Student: The target is a bacterial carrier domain-containing protein: MSEITLDRLVTVIRECAGDSDEFDLDGDILDVTFEELGYDSLALLEISARLQEEFGATVSETEMETPRITLRLLNEAVRSDADRTDADRTDSSEVAA

The starting minibinder is: SNPMKEERKKILREEIDILTSIMFQLFDFIAQFPGSKDVPETKELMDVLRAERVEKKSELRKL

The predicted pose of the binder on its target:
């Protein structure tokens, strides 16, 4: 699976919650908190749910402090899902046979 | 201070709070009943409310 980029996360942020009034989301925002960017708990919940839908990644909205942390957690979750999918081979093995 | 701006800010905050409450209820419905036949219409409503809420928050920040 391809690594998930900041551009992809920014696309999800914009779709769920729109632009930040104080920051350009295409600028240097990796270490700016979502609170400082102007996103409330509803926005973070929606972003978390959309990441689950699009990437199969479970990243809690309470863990999403900054885009950098969110990207790290997101890519770790995608990697773990790949490992879990291999470990859950019983479903896939049945089909693959 | 501009009393008309302060009244507009108050109205926007109230509208944003109402939209937020409705959107949490719609989110909860979709999460609890993802297979319901009402989910597509609920998602369409959520999209409309999200856009309205984003516009109102942007206006509030500019006042």
């Amino acid at each position: 699976m391809s690594e998930i980029t900041l551009d992809r996360l920014v696309t999800v942020i914009r779709e769920c919650a729109g632009d930040s009034d104080e920051f350009d989301l295409d600028g240097d925002i990796l270490d700016v908190t979502f609170e400082e960017l102007g996103y409330d708990s509803l926005a973070l919940l929606e972003i978390s749910a959309r990441l689950q839908e699009e990437f199969g990644a479970t990243v809690s909205e309470t863990e999403m402090e900054t885009p950098r942390i969110t990207l790290r957690l997101l890519n770790e979750a995608v990697r773990s899902d790949a490992d879990r999918t291999d470990a859950d081979r019983t479903d896939s093995s049945e089909v693959a046979a | 201070s501009n009393p008309m701006k302060e009244e507009r800010k108050k109205i926007l905050r109230e509208e944003i709070d109402i939209l937020t409450s409705i959107m949490f209820q719609l989110f909860d419905f979709i999460a609890q009943f993802p297979g319901s036949k009402d989910v597509p219409e609920t998602k369409e409503l959520m999209d409309v409310l999200r856009a309205e809420r984003v516009e109102k928050k942007s206006e509030l920040r500019k006042l």

Tutor: Every structure and binding outcome here is a computational prediction, not a measurement.

Student: Is the binder mutant R61K predicted to bind more strongly or more weakly than the starting design?

Tutor: More weakly. R61, on the binder's second helix, lies against target D21 and forms a salt bridge with it. Lysine keeps the charge but yields no reliable pose, suggesting that charge alone is not enough. The starting design remains the template, the best so far, on which each mutant is built.

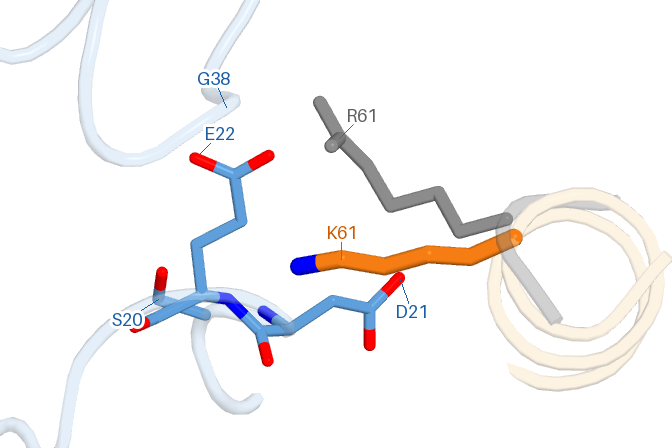
R61K overlaid on the earlier pose, with the old side chain gray, the new one orange, and target S20, D21, E22 and G38 blue. Only one of the repeated predictions is pictured each time, with dashes for its possible hydrogen bonds; only those that persist from model to model count as bonds in the text.

Student: Does M46Q+A51K help or hurt predicted binding?

Tutor: It helps, and this mutant becomes the template. Both positions are on helix 2. Residue 46 only grazes target E46 before and after, and residue 51 has no lasting target contact either way. The contacts don't explain the gain, and neither mutation can be credited alone.

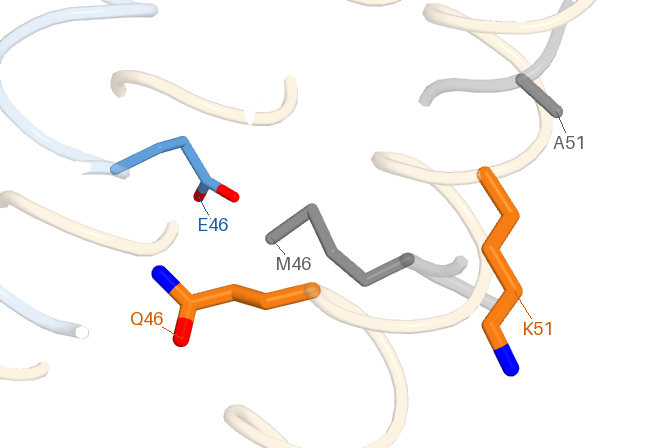
M46Q+A51K, shown with target E46.

Student: Does V54F improve modelled recognition of the target?

Tutor: No, it becomes far worse. V54 on helix 2 rests against target A17, whereas the phenylalanine mutant cannot be placed with confidence. The ring is probably too bulky for that spot.

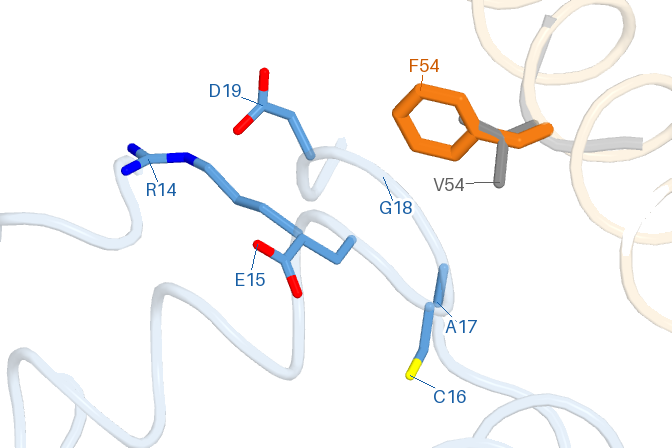
V54F overlaid on the earlier pose, with target R14 through D19.

Student: Is K57N expected to be a stronger binder than the template, or a weaker one?

Tutor: A weaker one. K57 on helix 2 brushes target A17, and the shorter asparagine keeps no consistent contact. Losing a positive charge near an acidic target may also matter.

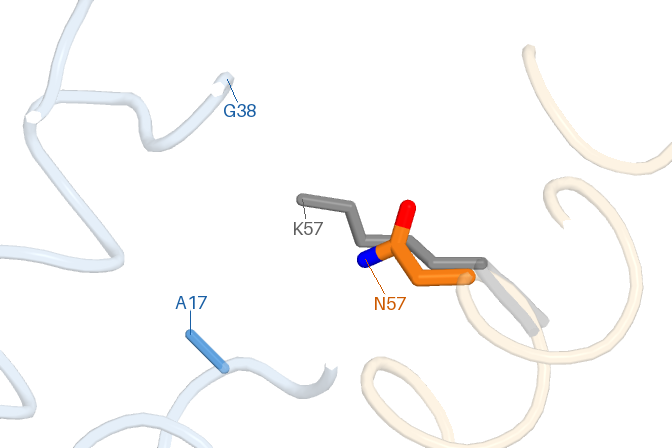
K57N, shown with target A17 and G38.

Student: Does V54Q help or hurt in the predictions?

Tutor: It hurts badly. Valine's packing against target A17 gives way to glancing contacts along target R14 through G18. Together with V54F, this suggests the site suits a compact, nonpolar side chain.

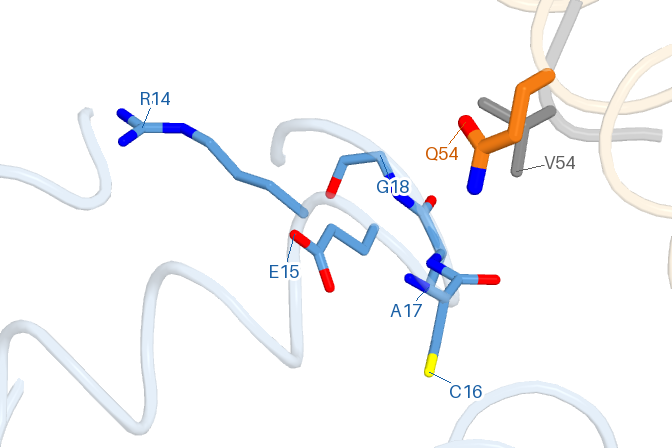
V54Q beside target R14 through G18.

Student: Does F27L confer better predicted recognition?

Tutor: No, recognition worsens. F27 on helix 1 spans L42, L45, E46 and A49 on a target helix. Leucine retains only L45, and binder F24 loses its own contact with that residue. The broad ring seems to cover surface that leucine cannot.

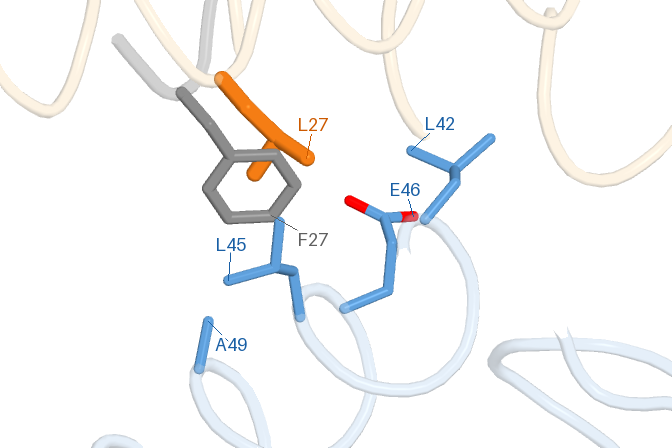
F27L with target L42, L45, E46 and A49.

Student: Does R61H make for stronger or weaker computed binding?

Tutor: Weaker. In this template, arginine lies against target D19 and forms a salt bridge with D21. Histidine contacts D21 and hydrogen-bonds to it, while binder K43 gains a salt bridge with target E53. Apparently these don't make up for arginine's reach and charge at the acidic loop.

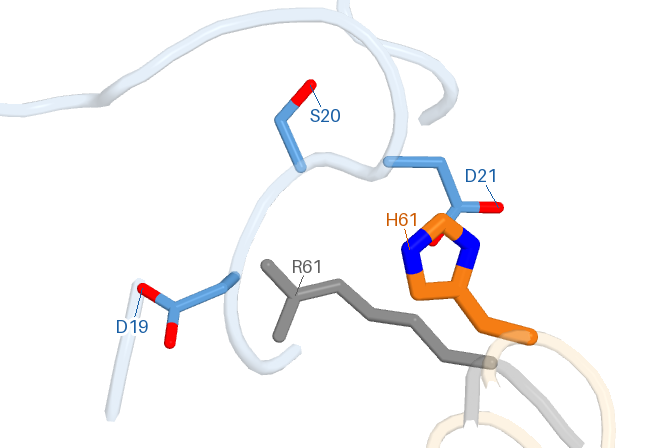
R61H beside target D19, S20 and D21.

Student: Is T20L predicted to help or hurt?

Tutor: To hurt a great deal. T20 on helix 1 sits against target L42, and with leucine no dependable pose emerges. There may be too little room for the larger side chain.

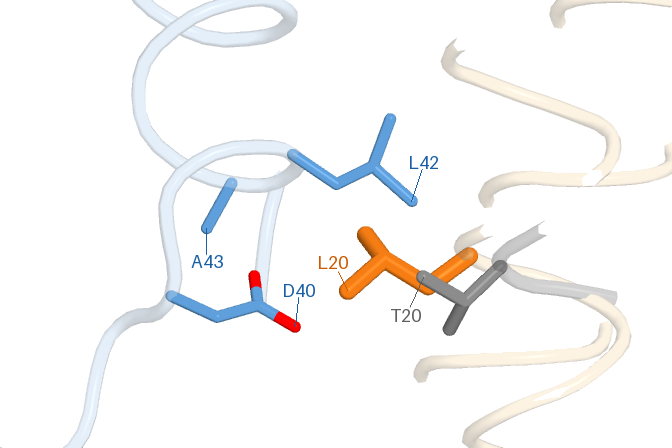
T20L overlaid on the earlier pose, with target D40, L42 and A43.

Student: Does K43N improve recognition in the model?

Tutor: No, it worsens sharply. K43 on helix 2 just reaches target E53, and asparagine has no persistent contact. Lost charge attraction could contribute, but so faint a contact hardly explains so large a drop.

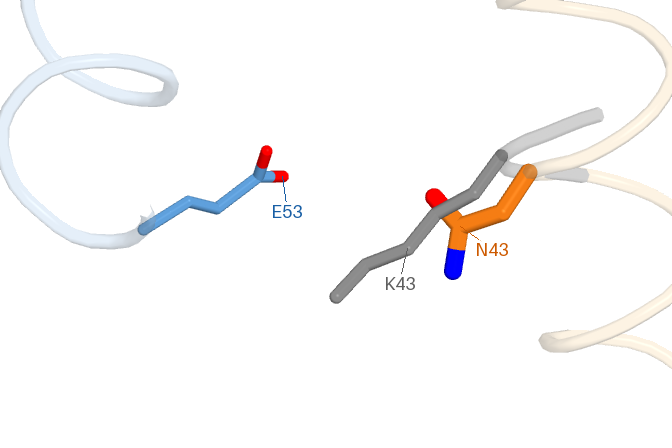
K43N, shown with target E53.

Student: Which describes F24L in the predictions, a stronger binder or a weaker one?

Tutor: A stronger one, so it is the new template. F24 on helix 1 contacts target S41, L42 and L45, while leucine keeps just L42. Perhaps the smaller side chain fits more comfortably, even though it touches less of the target.

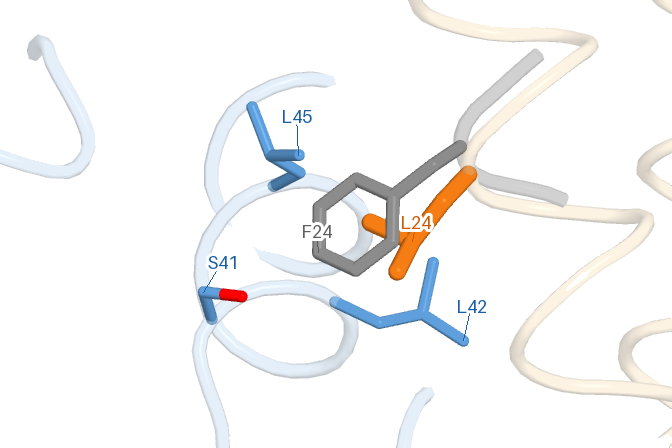
F24L with target S41, L42 and L45.

Student: Does M23G help or hurt modelled binding?

Tutor: It helps and is carried forward. M23 on helix 1 presses against target L42 and E46, whereas glycine only skims L42. Meanwhile, binder R50 trades its salt bridge with target E46 for a hydrogen bond to the backbone of target E15. Glycine usually destabilizes helices, so relief from crowding may outweigh that cost.

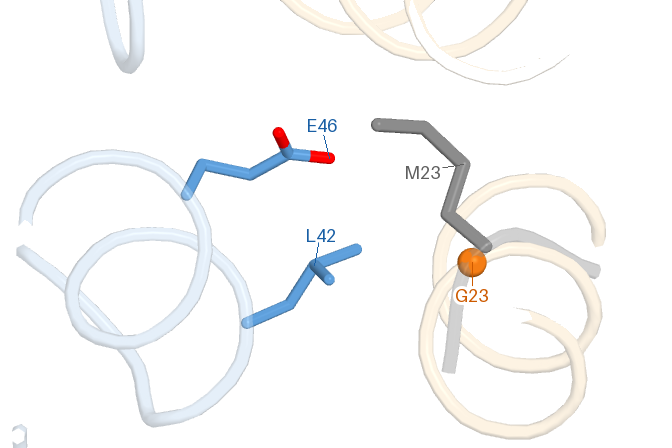
M23G with target L42 and E46.

Student: Is R50L expected to improve recognition?

Tutor: Yes, and it joins the template. On helix 2, leucine gives up the hydrogen bond to target E15 but keeps arginine's packing against target C16 and E46. Nonpolar packing appears to be what matters here, and leucine may supply it without the cost of burying a charge.

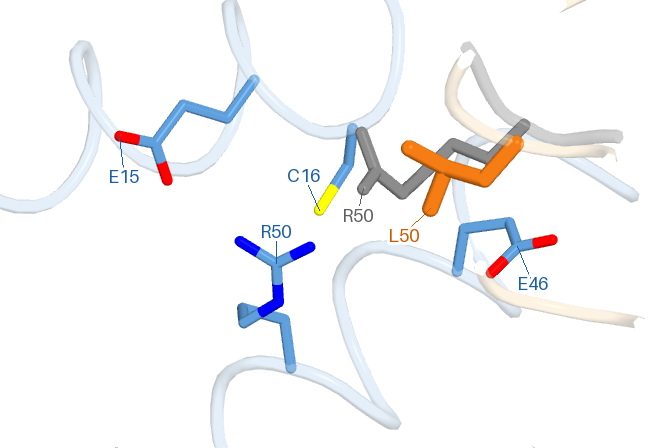
Binder mutation R50L with target E15, C16, E46 and the target's own R50.

Student: Is R53L a stronger or weaker predicted binder than that template?

Tutor: A far weaker one. R53 on helix 2 forms a salt bridge with target D40 and leans on target L42. Leucine still contacts L42, but the bridge is gone and the binder sits differently. That charge pair probably helps set its orientation.

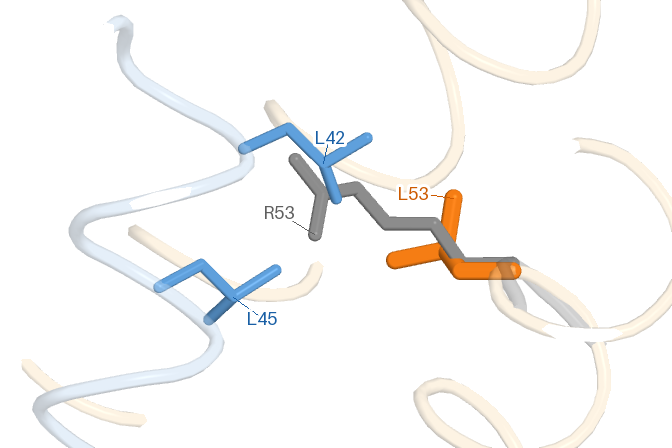
R53L with the old binder overlaid on the new pose, beside target L42 and L45.

Student: Does F27V help or hurt computed binding?

Tutor: It hurts. The ring's contacts with target L42, L45, E46 and A49 shrink to L45 alone. As with leucine, a smaller hydrophobic side chain seems unable to span the patch.

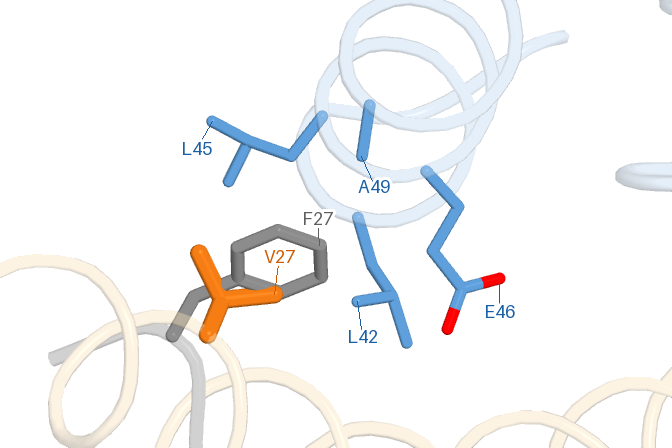
F27V with target L42, L45, E46 and A49.

Student: Does G23Y give better predicted recognition?

Tutor: No, much worse. Where glycine only skims target L42, tyrosine packs against L42 and E46 and hydrogen-bonds to E46. But the pose shifts, and binder T20, L24 and F27 all lose target L42. Binder L50 gains target A17, while binder D47 forms a salt bridge with target R50 but nears the like-charged target E46. The bulky ring likely pries helix 1 out of place.

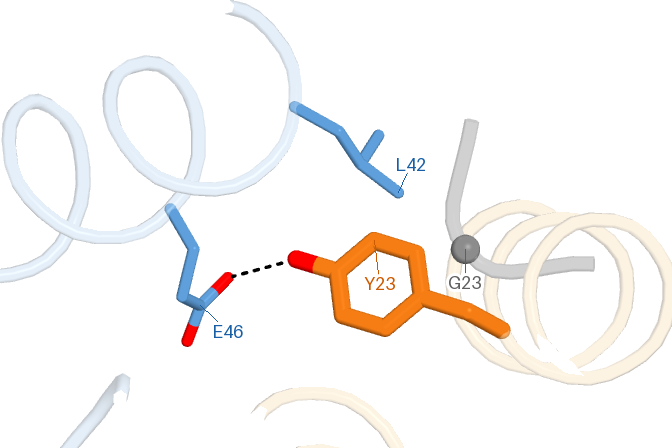
G23Y with target L42 and E46.

Student: Is L50E modelled as a stronger binder or a weaker one?

Tutor: A much weaker one. Leucine nestles against target C16 and E46, but glutamate leaves no trustworthy pose. Repulsion from target E46 is a plausible cause, and one that neither arginine nor leucine faces.

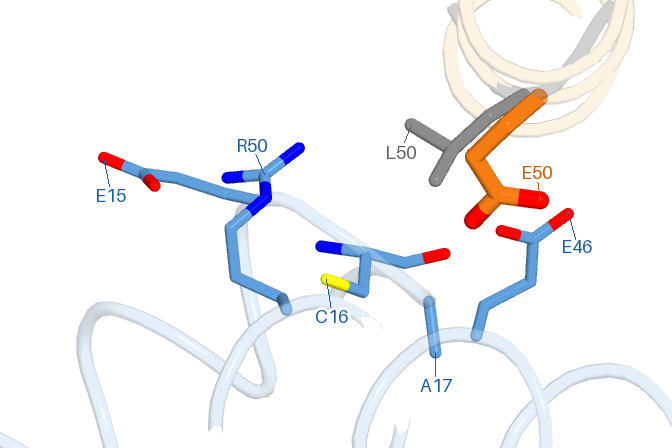
L50E overlaid on the earlier pose, with target E15, C16, A17, E46 and R50.

Student: Which design is best overall?

Tutor: The one carrying M23G+F24L+M46Q+R50L+A51K. It is predicted to bind far better than the start, with a confidently modelled interface: SNPMKEERKKILREEIDILTSIGLQLFDFIAQFPGSKDVPETKELQDVLLKERVEKKSELRKL

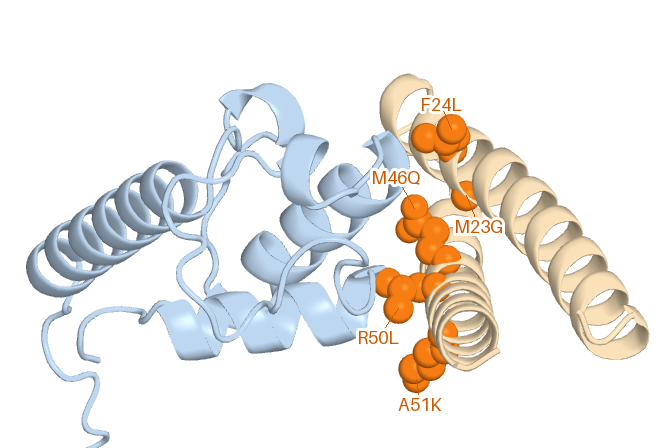
The final complex, with the target pale blue, the binder pale orange, and side chains that differ from the start as orange spheres.

Student: What does this target want from a binder?

Tutor: The predictions favor close packing around target L42, supplied by binder T20, L24, F27 and R53. On helix 1, that means a small residue at 20, leucine over phenylalanine at 24, and an aromatic ring at 27 that also reaches target L45, E46 and A49. At 23, glycine fares better than the bulkier alternatives.

On helix 2, they favor leucine at 50 against target C16 and E46, and compact valine at 54 against target C16 and A17. Arginines at 53 and 61 pair with target D40 and D21 respectively, and lysine does better than asparagine at 43 and 57.

They disfavor extra bulk at binder positions 20, 23 and 54, smaller aliphatic residues at 27, negative charge at 50, and replacing either of those arginines, even with lysine at 61.